Engineer: The target is the sulfurtransferase complex subunit TusB: MAMLHIVNKSPFERVAFESCLNHASAGDSILMIEDAAVGAVKNTRFSESIEAALKDKSVYVLSGDLAARGLSEDRIITGVTAVDYAGFVDLTVDNDTTQSWL

The starting binder is a nanobody, numbered sequentially along its chain: QVQLQESGGGLVQAGSSLRLACAATGSVSYIFFMGWYRQAPGKQRGMVAIIISDGRPYYADSVKGRFTISRDNAKNTVYLQMNSLKPEDTATYYCHALAASEDAEPGMWHIYWGQGTQVTVSS

Co-folded model of the target and the binder:
């Protein structure tokens, strides 16, 4: 069964985001919300970790949380999918289990 | 554990209104969002409306202007007021929530579903 991982803290402030990436299995989905949305941005020290995850996982960011932080969607890592709340709800329907990472 | 309990479904004629309720009961510590998903026979499931923890609602385009979601925080209950019902609104309506239980590990959120309530709109 695929798992949905939800991360809400910046990878630049908390280790939980890295723990999420290390524990997620191939085929899992990762959704960045709230402050974690900054982890989706291109050309940071964290970008390589996301690019590696994209090889075998699906990676998403909540578009409202990008907008709230002044980040346009053209600034995010290629392969990361921005979703609105309808897409967020759909991710929770598509997965039987969620894990939040603080 | 958290349980979601729907009520208010039924059979109505087109143009009528219905009000659905969904109560979250049990060991609820935090509700991130709560709302409604629906599925008609032979159709894919679809989000109808949600209300997030800060009180802001979000609606599918197909129901905007006709449906209103609201919340009673004291009862952990959301309501869906469905006006101007159409035959295409016929579906099983499922309450859906992303929430934390007091019984779960801190920081773990879980997906909860109600058992569904039938709404049938005759032409």
């Amino acid at each position: 069964m695929a798992m949905l991982h939800i991360v809400n803290k910046s990878p630049f402030e908390r280790v939980a985001f890295e723990s999420c990436l290390n524990h997620a299995s191939a085929g899992d989905s990762i959704l960045m919300i709230e402050d974690a949305a900054v982890g989706a941005v291109k050309n940071t020290r964290f970008s390589e970790s996301i690019e590696a995850a994209l090889k075998d996982k699906s990676v998403y960011v909540l578009s409202g949380d990008l907008a709230a932080r002044g980040l346009s969607e053209d600034r995010i890592i290629t392969g990361v999918t921005a979703v609105d709340y309808a897409g967020f709800v759909d991710l929770t329907v598509d997965n039987d289990t969620t894990q939040s990472w603080l | 554990q958290v349980q979601l309990q729907e009520s208010g479904g039924g059979l109505v004629q087109a143009g009528s209104s219905l009000r659905l309720a969904c109560a979250a009961t049990g060991s609820v510590s935090y509700i991130f969002f709560m709302g409604w998903y629906r599925q008609a026979p032979g159709k894919q499931r679809g989000m109808v409306a949600i209300i997030i923890s800060d009180g802001r609602p979000y609606y599918a385009d197909s129901v905007k202007g006709r449906f209103t979601i609201s919340r009673d925080n004291a009862k952990n209950t959301v309501y869906l007021q469905m006006n101007s019902l159409k035959p295409e609104d016929t579906a099983t309506y499922y309450c859906h929530a992303l929430a934390a239980s007091e019984d779960a590990e801190p920081g773990m959120w879980h997906i909860y579903w109600g058992q569904g309530t039938q709404v049938t709109v005759s032409s």

Analyst: Every structure and binding outcome here is computed rather than measured.

Engineer: Estimate whether the binder mutation Phe32Leu improves, impairs or maintains binding.

Analyst: Likely impairs. In CDR1, Phe32 rests against the target's Ile33 and Phe88. With leucine, no reliable pose emerges, perhaps because it cannot replace the ring's broad surface. The starting design remains the parent sequence.

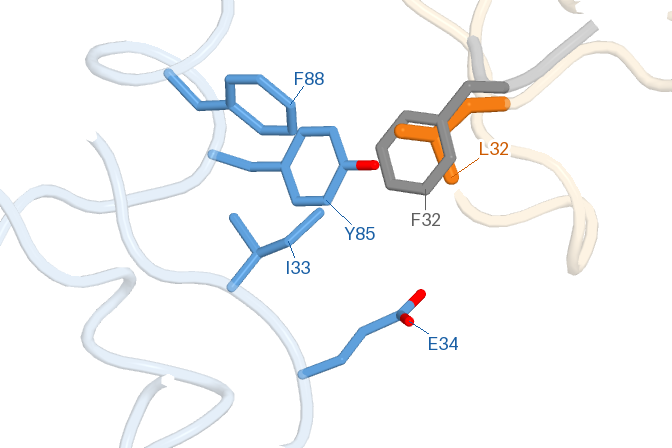
Phe32Leu, with the old side chain gray, the new one orange, and target residues Ile33, Glu34, Tyr85 and Phe88 blue. Dashes in these pictures mark polar contacts in a single prediction; the text goes by what most predictions agree on, which may be fewer bonds.

Engineer: What's the likely effect of His96Gln?

Analyst: Likely a loss in binding. This CDR3 histidine touches and hydrogen-bonds to the target's Thr92. Glutamine can also form hydrogen bonds, but its placement on the target is uncertain, leaving the cause unclear.

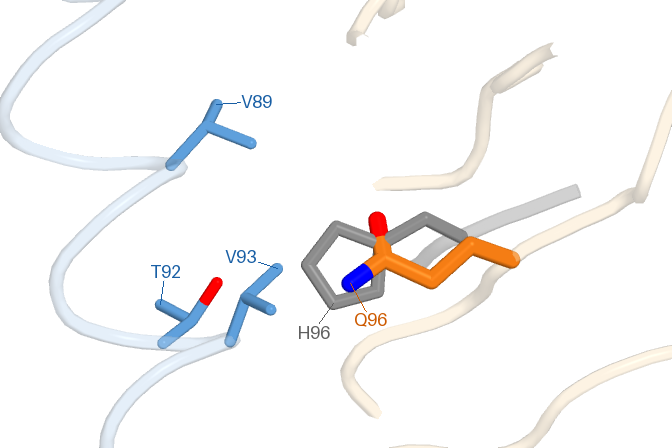
His96Gln beside target Val89, Thr92 and Val93.

Engineer: Describe the predicted binding consequence of His96Lys.

Analyst: Decline. Again no dependable pose replaces the one with histidine against target Thr92. A charge may be unwelcome on this largely nonpolar stretch of helix, so His96 stays.

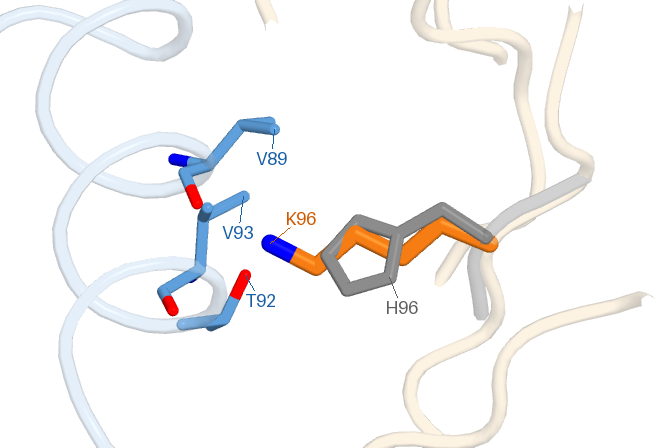
His96Lys laid onto the earlier design's pose, with target Val89, Thr92 and Val93.

Engineer: Would Tyr58Leu likely compromise the binder's hold on the target?

Analyst: Unlikely; the hold probably stays the same. In CDR2, leucine keeps tyrosine's contact with target Tyr85 and adds Ala86. The binder's His96 gains target Val93, but its Phe32, Met47 and Ile50 lose Phe88, Val89 and Tyr85, respectively. These shifts may cancel, and the parent sequence is unchanged.

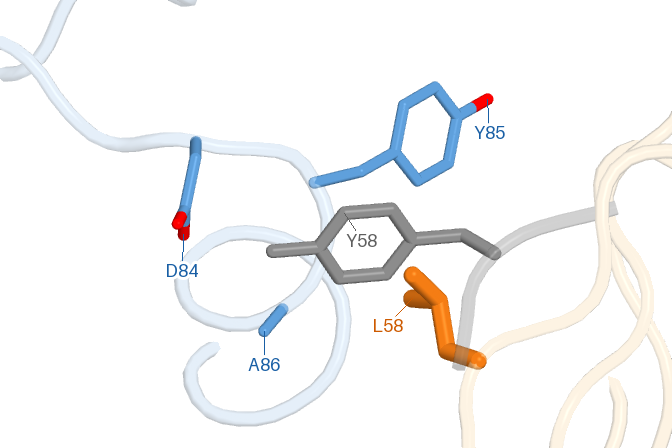
Tyr58Leu near target Asp84, Tyr85 and Ala86.

Engineer: Is the Phe33Asn variant a stronger binder?

Analyst: No, it's predicted to be weaker. CDR1's Phe33 covers Phe88, Val89 and Thr92 on the target helix. Small, polar asparagine probably cannot cover that patch, and the complex has no convincing arrangement.

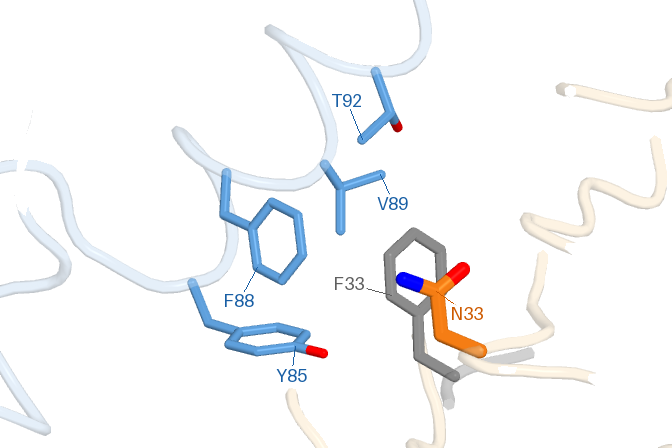
Phe33Asn with target Tyr85, Phe88, Val89 and Thr92.

Engineer: Does Met108Ile improve, impair or maintain binding?

Analyst: Likely improves. In CDR3, methionine lies against Gln99 on a target strand, whereas isoleucine only grazes Gln99 and Ser100. The binder's Tyr37 also loses its hydrogen bond to target Asp90, so the contacts don't explain the gain. Beta-branched isoleucine might favor an extended backbone beside the strand. It joins the parent sequence.

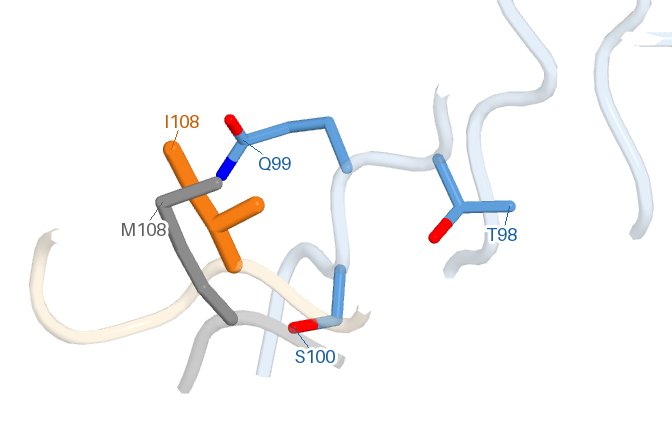
Met108Ile alongside target Thr98, Gln99 and Ser100.

Engineer: What's the likely effect of Tyr58His?

Analyst: Likely a gain in binding. Both rings sit against target Tyr85, so the contacts offer no clear reason. Histidine may simply fit better, although smaller size alone did nothing for leucine. His58 is carried forward.

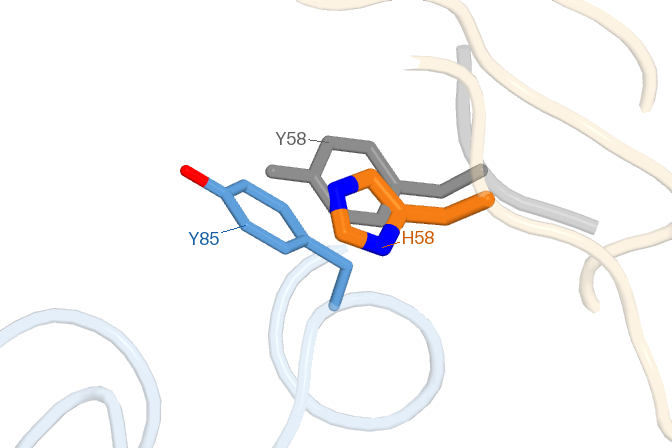
Tyr58His next to target Tyr85.

Engineer: What is predicted for Phe32Val with Ile108Leu?

Analyst: Decline. Valine has no lasting contact with the target, where phenylalanine met Ile33 and Phe88. At binder position 108, either side chain just brushes target Gln99, Ser100 and Leu102. That casts suspicion on valine, but this trial cannot separate the mutations. Neither is kept.

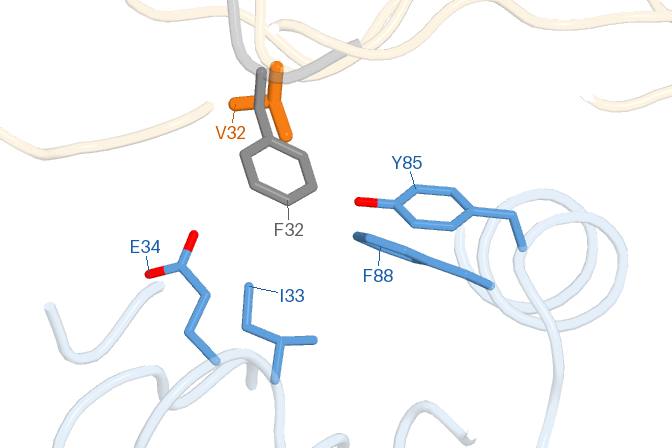
Phe32Val with target Ile33, Glu34, Tyr85 and Phe88.

Engineer: Would Phe32Leu compromise the hold now that the parent sequence has His58 and Ile108?

Analyst: Yes, likely compromising it severely. The phenylalanine still meets target Ile33 and Phe88, and leucine again leaves the pose unresolved. Gains elsewhere apparently cannot make up for the missing ring.

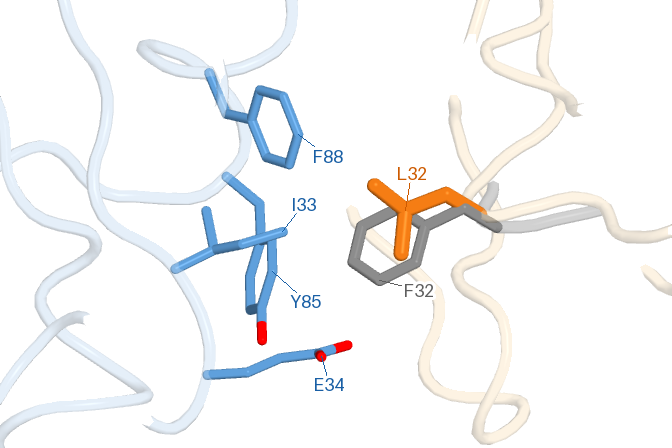
Phe32Leu near target Ile33, Glu34, Tyr85 and Phe88.

Engineer: Is the Leu98Val variant a stronger binder?

Analyst: No, it's expected to be weaker. CDR3's Leu98 reaches target Phe88, while valine only skims Ile6 and Thr92. The binder's Trp109 also loses target Leu102. Being one carbon shorter, valine probably leaves this hydrophobic region underfilled, and Leu98 stays.

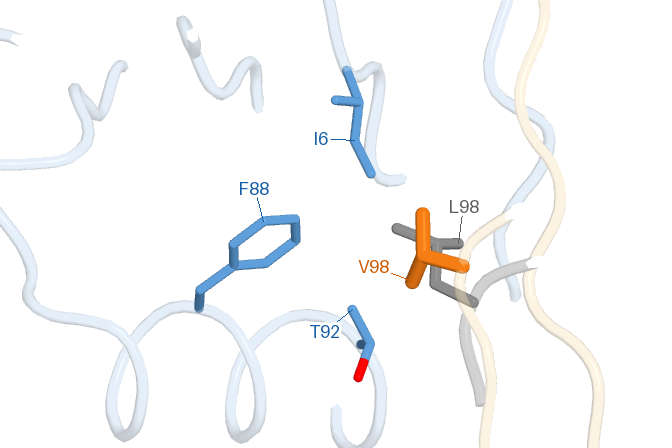
Leu98Val among target Ile6, Phe88 and Thr92.

Engineer: Estimate whether Phe32Tyr improves, impairs or maintains binding.

Analyst: Likely improves. Tyrosine retains target Phe88 and trades Ile33 for Leu102. The binder's Met47 also gains target Tyr85, and its Ile108 settles against Gln99. Keeping the ring while extending its reach may be what helps, since the hydroxyl shows no hydrogen bond to the target. Tyr32 enters the parent sequence.

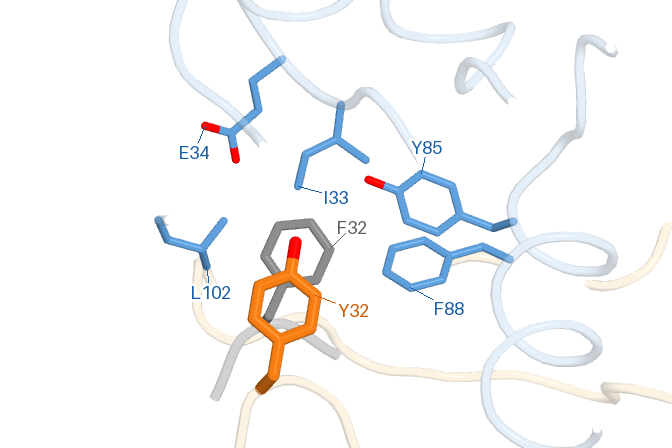
Phe32Tyr with target Ile33, Glu34, Tyr85, Phe88 and Leu102.

Engineer: What's the likely effect of Ile52Phe?

Analyst: Likely a large loss in binding. In CDR2, Ile52 nestles against target Tyr85, and phenylalanine yields no trustworthy pose. The ring may be too bulky for that space, so isoleucine remains.

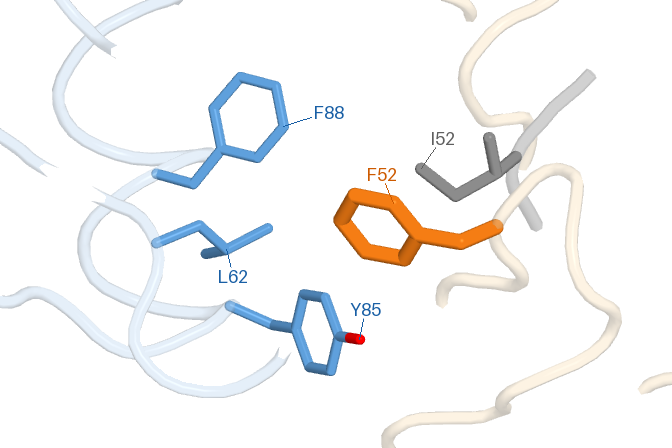
Ile52Phe near target Leu62, Tyr85 and Phe88.

Engineer: Describe the predicted consequence of Tyr32Val or two.

Analyst: Steep decline. Tyrosine's contacts with target Phe88 and Leu102 vanish, and valine finds no steady partner. The contacts just gained by the binder's Met47 and Ile108 go too. Here valine is the only change, supporting the idea that this position needs a large ring.

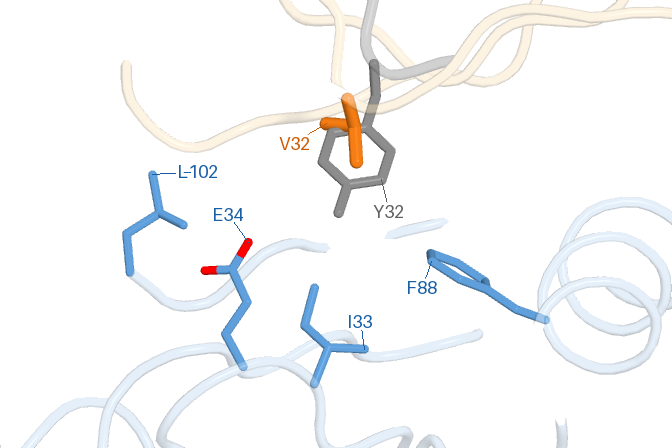
Tyr32Val with target Ile33, Glu34, Phe88 and Leu102.

Engineer: Would His110Lys likely compromise the hold?

Analyst: Yes, likely compromising it. This CDR3 histidine leans on target Thr97, while flexible lysine makes no persistent contact. The binder's Trp109 gains a backbone hydrogen bond to target Ser100, but its Tyr37 loses the bond to Asp90, which had returned in the parent sequence. The losses seem to dominate, and His110 stays.

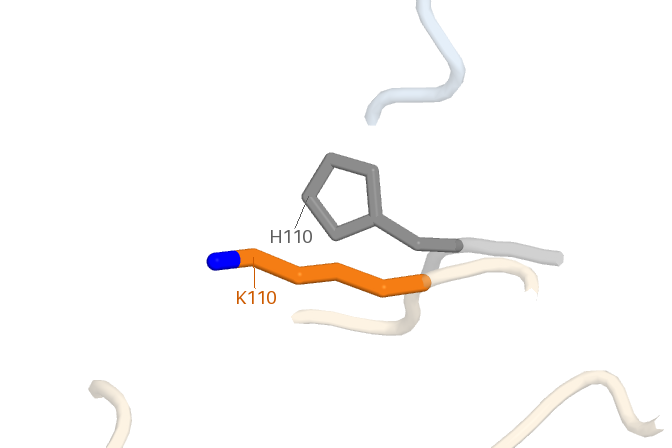
His110Lys, with the old binder laid onto the new pose and no target residue close enough to draw.

Engineer: Is the Phe33Ile variant a stronger binder?

Analyst: No, it's predicted to be far weaker. Phe33 now lies over target Val89 and Thr92, and isoleucine gives no credible pose. Since both asparagine and hydrophobic isoleucine fall short, the ring's size and flat shape probably matter.

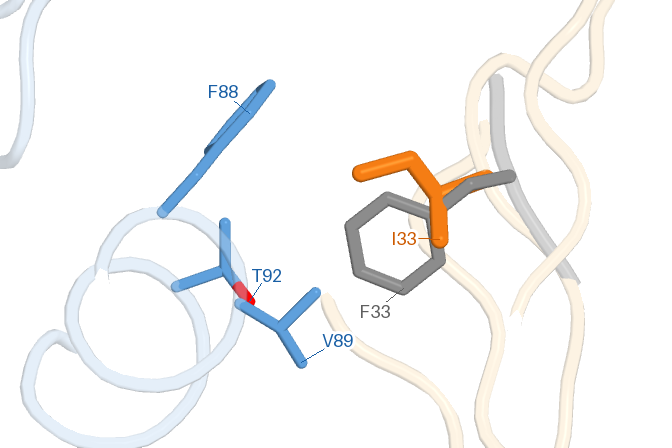
Phe33Ile beside target Phe88, Val89 and Thr92.

Engineer: Does Phe33Tyr with His96Leu improve, impair or maintain binding?

Analyst: Likely improves. Tyr33 keeps target Val89 and Thr92, adds Phe88, and hydrogen-bonds to Thr92. By now His96 only rests on target Val89, and leucine lightly touches Val89 and Val93. Tyrosine may supply the bond histidine originally made, while leucine may suit the valines better than glutamine or lysine. Neither mutation is tested alone, so the credit belongs to the pair, and both are kept.

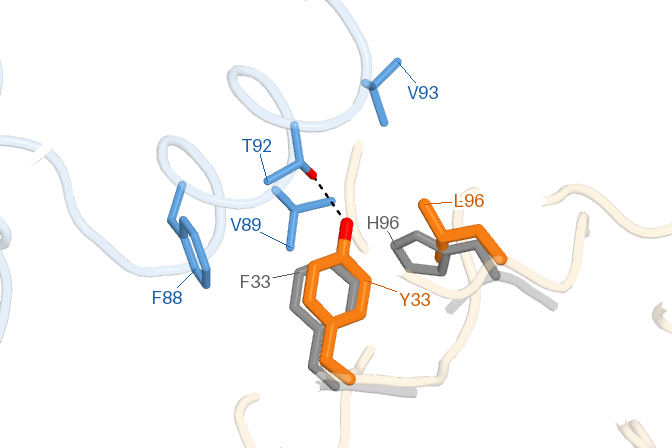
Phe33Tyr and His96Leu with target Phe88, Val89, Thr92 and Val93.

Engineer: Which design is best overall?

Analyst: The one combining Phe32Tyr, Phe33Tyr, Tyr58His, His96Leu and Met108Ile. It has a confidently modelled interface and is predicted to bind far better than the start.

Its sequence is: QVQLQESGGGLVQAGSSLRLACAATGSVSYIYYMGWYRQAPGKQRGMVAIIISDGRPHYADSVKGRFTISRDNAKNTVYLQMNSLKPEDTATYYCLALAASEDAEPGIWHIYWGQGTQVTVSS

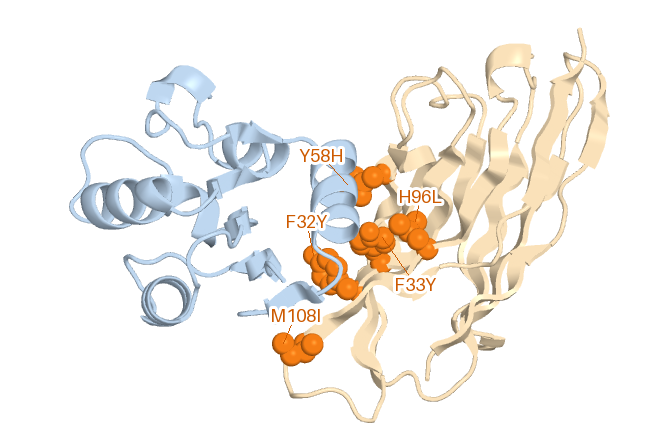
The whole final complex, with the target pale blue, the binder pale orange, and side chains that differ from the start as orange spheres.

Engineer: What does this target want from a binder?

Analyst: The predictions favor covering its helix from Tyr85 to Asp94 while pairing with its strand from Thr97 to Ser100.

On the helix, they favor aromatic rings at binder positions 32 and 33: tyrosines that share target Phe88, with one reaching Leu102 and the other hydrogen-bonding to Thr92. Leucine suits position 98, and also 96 when paired with Tyr33. Target Tyr85 is best met by compact Ile52 and His58.

The binder's framework contributes too, though no trial varies it. Tyr37, Met47 and Trp113 together cover target Ala86, Val89 and Val93, while Tyr37 hydrogen-bonds to Asp90 and Arg45 forms a salt bridge with Asp94.

Along the strand, the binder's Gly107 and Trp109 make backbone hydrogen bonds to target Ser100 and Thr98, with isoleucine favored at 108 and histidine at 110.

The predictions argue against the nonaromatic replacements tried at binder positions 32 and 33, phenylalanine at 52, glutamine or lysine at 96, valine at 98, and lysine at 110.